How does a binder grip a surface that is both greasy and charged? This site on a UspA domain-containing protein from the mussel Mytilus combines flexible methionines and a phenylalanine with lysines and a strand's backbone groups. A nanobody must cover the hydrocarbon without stranding the polar atoms.

Target sequence, possibly one domain of the protein: MAGTGKLVLISVDGSKHADYALEFYAKQIKAPGDKLTLLHIPQLYSMKDASPGIMQDLMQKMKAGADEMKARYVAKMAELGLQGDVQIGFGDPGEQICAFAAKTHAAIIIMGTRGLGAIRRTIMGSVSDYVLHHSHVPVLICHN

Starting nanobody: EVQLVESGGGLVQAGGSLRLSCVASGIDLDGRFLAWYRQPPGNERDWVATIVAGRLYYADSVKGRFTVSRDNAKNTLYLQMNSLEPEDTATYYCWDFQTDIWGQGTLVTVSS

Folding the sequences together gives this model.
């Protein structure tokens, strides 16, 4: 399939489940010509509730956290022999993942079953559940 | 190459208005985490306003006087500044969270 690459979107958040999804893509899904984007969406709860007077400190902390996450996944992609970019999105994670996939015409969304804050008694986290039910593109949920 | 270029600064009397523009190239501003900062002479850079995820946030000192807006067709972020005071004198910068790119700034001087 010369000249036809697909855009692959992988949702990442620093969790072992996100790492597993990325590793699974690298080993089992990756095809020549793929365009890979890793999407991380920082939590905005503290920003939503913050007074204007502390907003500057929160923005600096959010920037440092986002930079660390980007560096982590750039390093992880290099370990796995992957080339791609890491994008930071903002808003409700499930909604933003679906919107980003639609806007960029992603061929597939790949994600883990749970994120960093998932309750261990559940099989599926709220973000992956939302994406599975609202996405207009194929979704691969990587269960480990 | 990503660039942000501010314009619209100048000298204005207290009570006056200015609209600052920040034109982006190399990135699409739609949906991005964007902010305005200002640096008064001899002082540190201070946060002014933010647009992110469909929400607008303003520093207390400018709330009610300044308005952020974005024109996606022109790839431009705006800061409408009304009821200007001498304390608003500063170099104004736009900033993109994702790239950590700053514009070069535009000087606003408010005379009494």
């Amino acid at each position: 399939m010369a000249g036809t690459g697909k855009l692959v979107l992988i949702s990442v958040d620093g969790s072992k489940h996100a790492d597993y999804a990325l590793e699974f893509y690298a080993k089992q899904i990756k095809a020549p010509g793929d365009k890979l984007t890793l999407l991380h969406i920082p939590q905005l709860y503290s920003m939503k509730d913050a007074s204007p007077g502390i907003m500057q400190d929160l923005m600096q902390k959010m920037k440092a956290g986002a930079d660390e996450m980007k560096a982590r996944y750039v390093a992880k992609m290099a370990e796995l022999g992957l080339q791609g970019d890491v994008q930071i999105g903002f808003g409700d994670p499930g909604e933003q993942i679906c919107a980003f996939a639609a806007k960029t015409h992603a061929a597939i969304i790949i994600m883990g079953t749970r994120g960093l804050g998932a309750i261990r008694r559940t099989i599926m986290g709220s973000v992956s559940d939302y994406v599975l039910h609202h996405s207009h593109v194929p979704v691969l949920i990587c269960h480990n | 190459e990503v660039q942000l270029v501010e314009s619209g600064g100048g000298l204005v009397q207290a009570g006056g208005s200015l609209r600052l523009s920040c034109v982006a190239s190399g990135i699409d501003l739609d949906g991005r985490f964007l902010a305005w900062y200002r640096q008064p002479p001899g002082n540190e850079r201070d946060w002014v306003a933010t647009i992110v995820a469909g929400r607008l946030y303003y520093a207390d000192s400018v709330k009610g006087r300044f308005t952020v807006s974005r024109d996606n067709a022109k790839n431009t972020l705006y800061l409408q500044m009304n009821s200007l005071e001498p304390e608003d004198t500063a170099t104004y910068y736009c900033w993109d969270f994702q790239t950590d790119i700053w514009g070069q700034g535009t000087l606003v001087t408010v005379s009494s």

Numbering runs sequentially along each chain and follows no antibody scheme. Every structure and outcome here is a computer prediction, with nothing measured in a laboratory. All substitutions are in the nanobody, and each trial is made on, and compared with, the current lead, initially the starting design.

## Trial 1: D30N and F97S

With D30N and F97S, affinity for the target will probably fall sharply. In the current lead, D30 in CDR1 only grazes target K103, while F97 in CDR3 lies against target M62, K63, A66 and F90. The variant cannot be placed reliably on the target. Losing the large hydrophobic ring is the likelier cause, though neither substitution is tested alone.

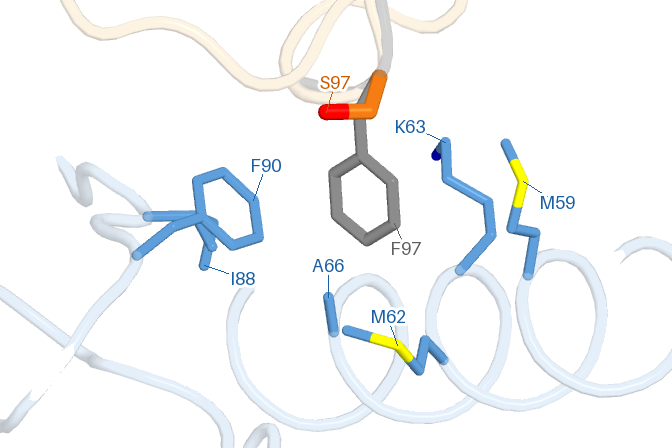
F97S laid onto the earlier design's pose near target M62, K63 and F90, with the old side chain gray, the new one orange and target residues blue. Dashes in these pictures mark polar contacts in a single prediction; the description keeps to bonds found in a majority of the models.

## Trial 2: F33V

For F33V, the computed call is much worse. F33 in CDR1 reaches into the hydrophobic patch of target M47, M59, M62 and F90, and with valine no dependable binding mode emerges. Valine is nonpolar too, but probably too short to fill this space.

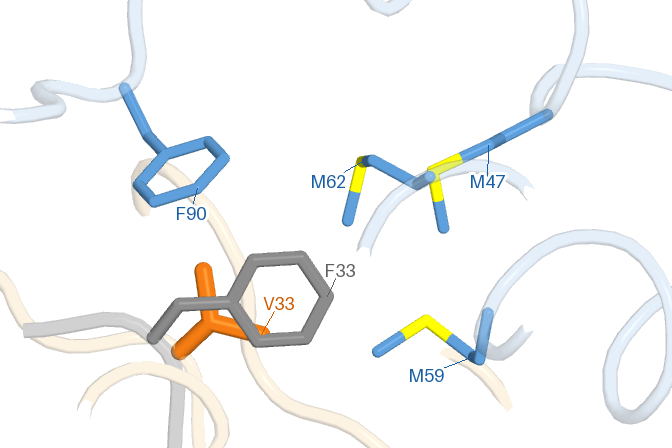
F33V beside target M47, M59, M62 and F90.

## Trial 3: F97M and T99S

Under F97M and T99S, interaction with the target is predicted to be favoured. M97 keeps the contacts with target M62, K63 and F90 but gives up A66. CDR3 position 99 makes no lasting contact before or after. Elsewhere, nanobody D28 settles against target K103, and nanobody G31 gains a backbone-to-backbone hydrogen bond with target F90. Flexible methionine may let the loops seat better, though its effect is not isolated. Both substitutions enter the current lead.

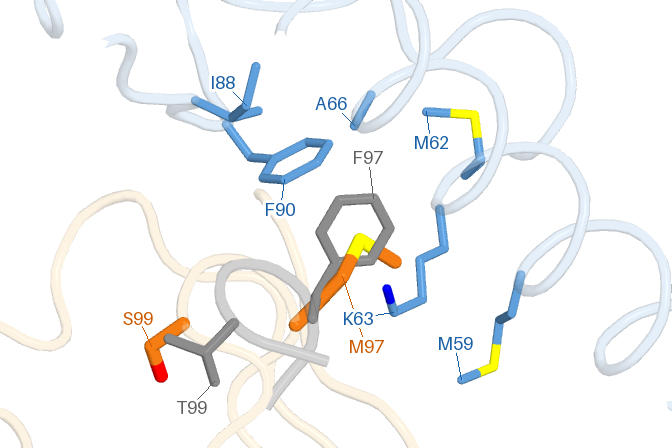
F97M and T99S, with target M62, K63, A66 and F90.

## Trial 4: F33L

F33L is predicted to be favorable for binding. Leucine still meets target M59, M62 and F90, but no longer M47, so the contacts alone do not explain the gain. Leucine plausibly offers the reach that valine lacks while fitting more easily than a rigid ring. L33 joins the current lead.

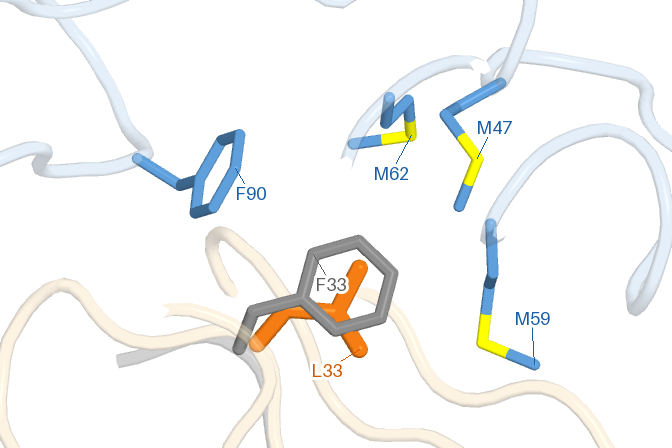
F33L among target M47, M59, M62 and F90.

## Trial 5: D28Y and Y58V

In the event of D28Y and Y58V, affinity will probably drop steeply. D28 in CDR1 forms a salt bridge with target K103, and Y58 in CDR2 brushes target P52. Neither replacement holds a contact. The lost charge pair may matter, but so may any support that Y58 gives its own loop. The current lead stands.

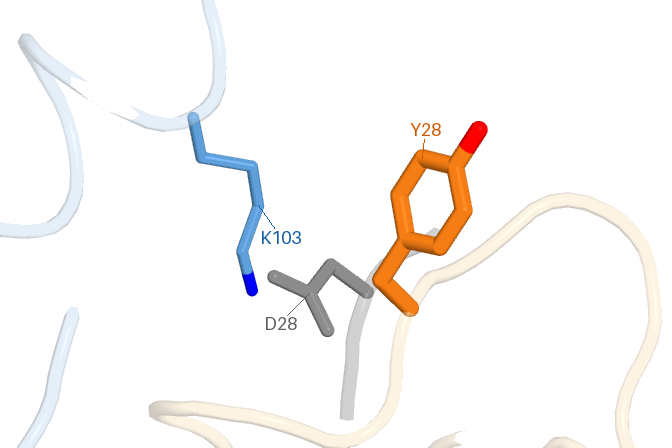
D28Y next to target K103.

## Trial 6: A53V and R55K

The prediction for A53V with R55K, both in CDR2, is far worse. Valine presses on target F90 and G91, which alanine only skims, while lysine loses arginine's contact with target K48. Nanobody Y57 also loses its hydrogen bond to the target M47 backbone, D28 loosens against target K103, and M97 leaves target M62. Such scattered losses suggest a shifted pose, which either substitution could cause.

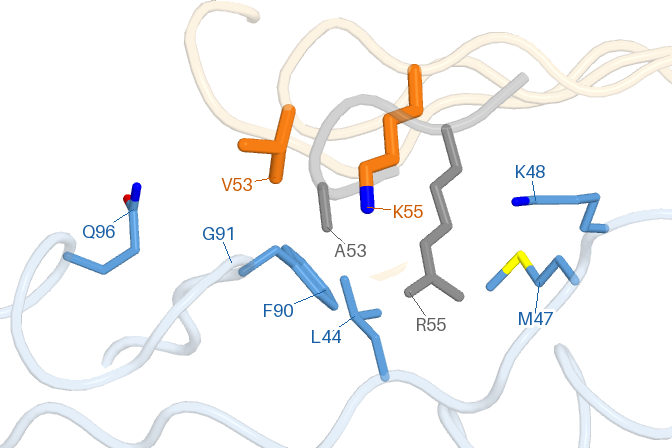
A53V and R55K, with target K48, F90 and G91.

## Trial 7: D28Q and V52M

In the D28Q, V52M variant, the modelled interaction is strongly disfavoured. Neutral Q28 lets go of target K103. In CDR2, V52 touches target M47 and F90, and methionine adds L44 and M62, but the nanobody's Y57 hydrogen bond disappears. The longer side chain may crowd the patch, although the missing salt bridge could contribute.

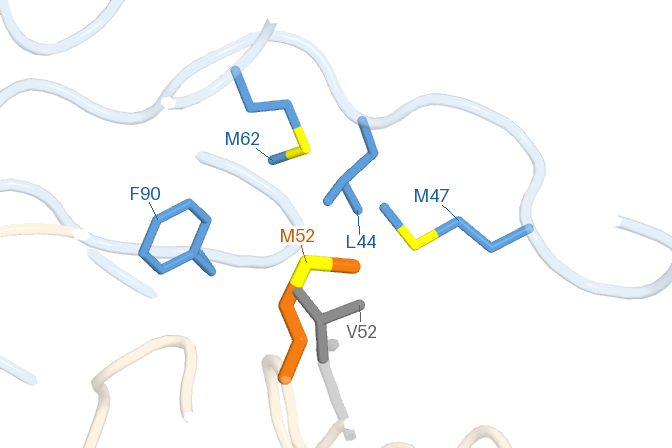
V52M amid target L44, M47, M62 and F90.

## Trial 8: Y57L

Y57L is expected to be highly unfavorable for binding. Y57 in CDR2 rests on target M47 and M55 and hydrogen-bonds to the M47 backbone, whereas leucine retains only M55. Tyrosine seems to do two jobs here, covering methionines with its ring and satisfying the backbone with its hydroxyl.

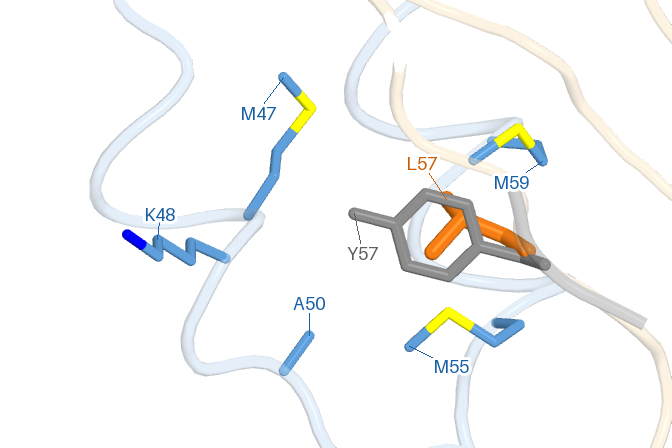
Y57L near target M47 and M55.

## Trial 9: R32N

With R32N, affinity will probably decrease greatly. R32 in CDR1 makes only glancing contact with target Q87 and F90, and asparagine keeps a light touch on F90. So small a change in contacts does not account for the result. Arginine's length or charge may help to organize the loop.

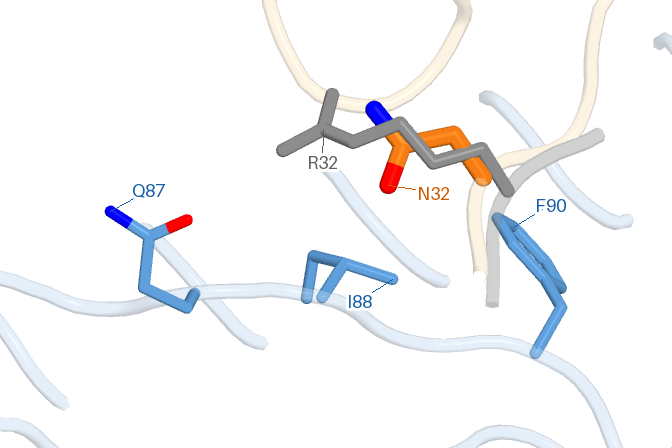
R32N beside target Q87, I88 and F90.

## Trial 10: A53Y and Y57F

A53Y with Y57F draws a computed call of much worse. Where alanine hardly reaches the target, Y53 lies against F90, G91 and Q96 and hydrogen-bonds to E95. Nanobody V52 also picks up target L44. F57 still covers target M47 and M55, but lacks the hydroxyl for the backbone hydrogen bond. That loss, bulk at position 53, or both may outweigh the new contacts.

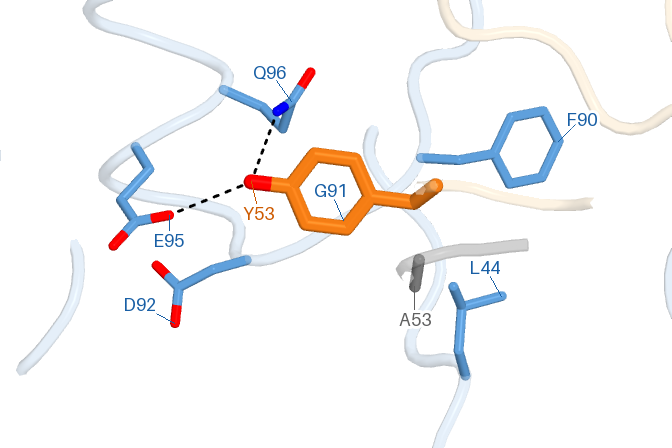
A53Y with target F90, G91, E95 and Q96.

## Trial 11: D28L and R32K

Under D28L and R32K, interaction is predicted to be disfavoured. Leucine trades the salt bridge for faint contact with target K103 and T104, and K32, like arginine, stays at the margin near target Q87 and F90. Nanobody Q98 exchanges contact with target F90 for a hydrogen bond to Q87, V52 gains target L44, and Y57 loses its hydrogen bond. The decline is milder than with R32N, perhaps because lysine preserves length and charge, but the two substitutions cannot be separated.

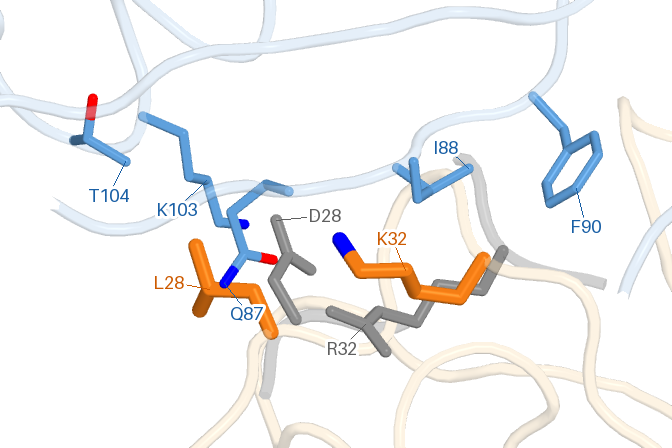
R32K and D28L, with target Q87, F90, K103 and T104.

## Trial 12: G31I

G31I is predicted to be roughly neutral for binding. Isoleucine keeps this CDR1 position's backbone hydrogen bond with target F90 and adds contact with target G89 and F100. There is evidently room for a side chain, but filling it brings no clear gain, so the current lead keeps glycine.

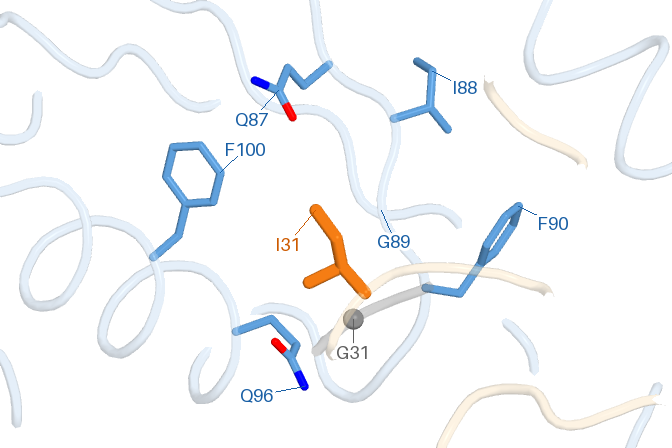
G31I near target G89, F90 and F100.

## Trial 13: G31E and Q98Y

In the event of G31E and Q98Y, affinity will probably be far lower. E31 forms a salt bridge with target K103 but loses the backbone bond to F90. In CDR3, Q98 hydrogen-bonds to target K70 and the I88 backbone, while tyrosine bonds to the target V86 backbone instead. Nanobody Y37 gains target M59, but D28 loosens and Y57 loses its hydrogen bond. The new interactions apparently cannot replace the original network.

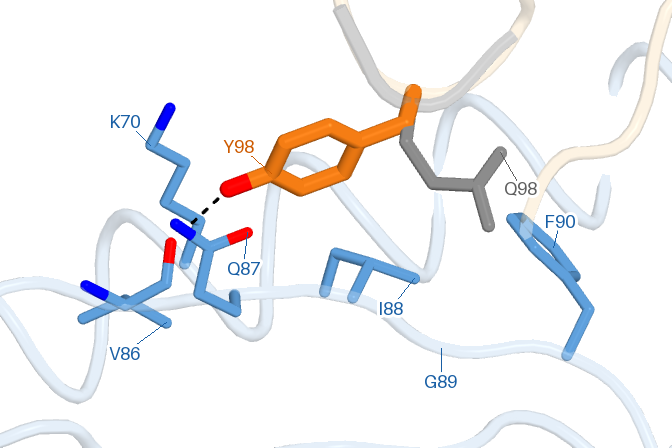
Q98Y with target K70, V86, Q87, I88 and F90.

## Trial 14: Q98W

For Q98W, the computed call is worse. Tryptophan spreads over target A66, K70, V86, Q87 and I88, keeps the backbone's bond to K70, and hydrogen-bonds to the V86 backbone. However, it gives up glutamine's bond to the I88 backbone and its contact with F90. Slim, polar glutamine seems better matched to this strand than a broad ring.

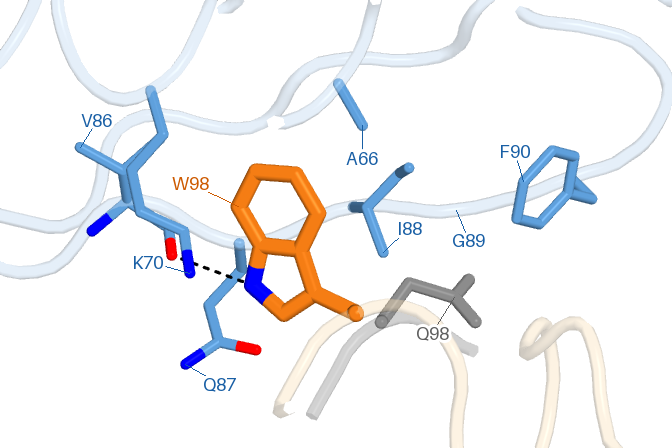
Q98W against target A66, K70, V86, Q87 and I88.

## Trial 15: D28W

Under D28W, the modelled interaction is essentially unaffected. Tryptophan forfeits the salt bridge but lies against target K103 and T104, which may compensate. The charge pair is therefore replaceable, and its loss alone need not explain the earlier declines involving position 28. The current lead keeps aspartate.

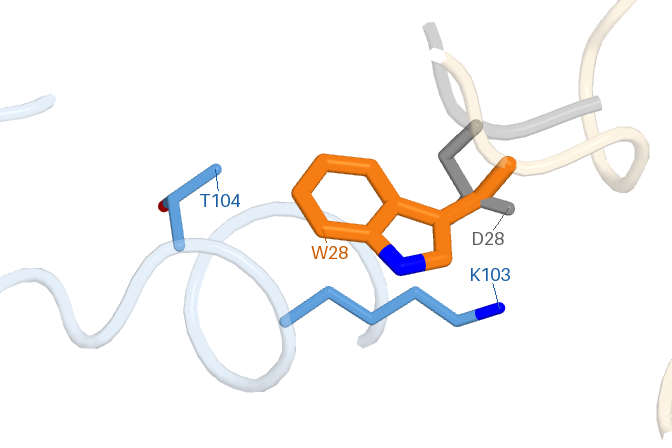
D28W beside target K103 and T104.

## The final design

The best design comes from trial 4 and carries F33L, F97M and T99S. Its interface is modelled with confidence, and its predicted binding is far better than the starting nanobody's.

Final nanobody: EVQLVESGGGLVQAGGSLRLSCVASGIDLDGRLLAWYRQPPGNERDWVATIVAGRLYYADSVKGRFTVSRDNAKNTLYLQMNSLEPEDTATYYCWDMQSDIWGQGTLVTVSS

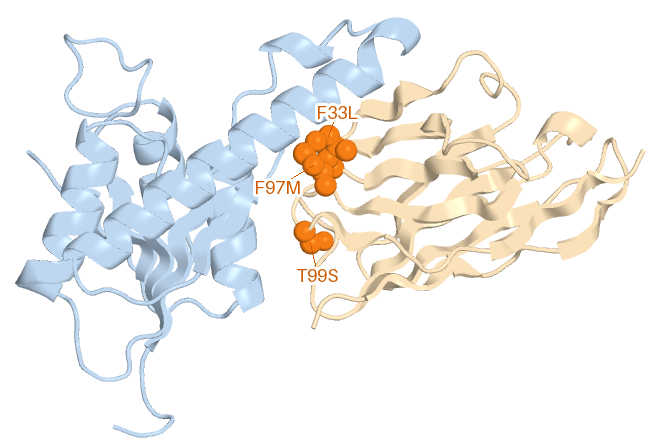
The final complex, with the target pale blue, the nanobody pale orange and the side chains that differ from the start as orange spheres.

## What this target wants

The predictions favor medium-sized, adaptable hydrophobic side chains against target M59, M62 and F90: leucine at nanobody position 33 and, on paired evidence, methionine at 97. Nanobody V52 and the untested framework W47 extend this cover over target M47 and M55.

Around that core, they favor hydrogen bonds to the target backbone, from nanobody Y57 to M47, G31 to F90 and Q98 to I88. Arginine is preferred at position 32 despite its light contact. Nanobody D28 and D30 pair with target K103, and D100 with target K63, although tryptophan serves about as well at 28.

The predictions argue against valine at 33, asparagine at 32, leucine at 57 and tryptophan at 98. Paired trials also caution against serine at 97 and extra bulk at 52 or 53. Added contact is repeatedly a poor trade when it comes with the loss of an existing hydrogen bond to the target's backbone.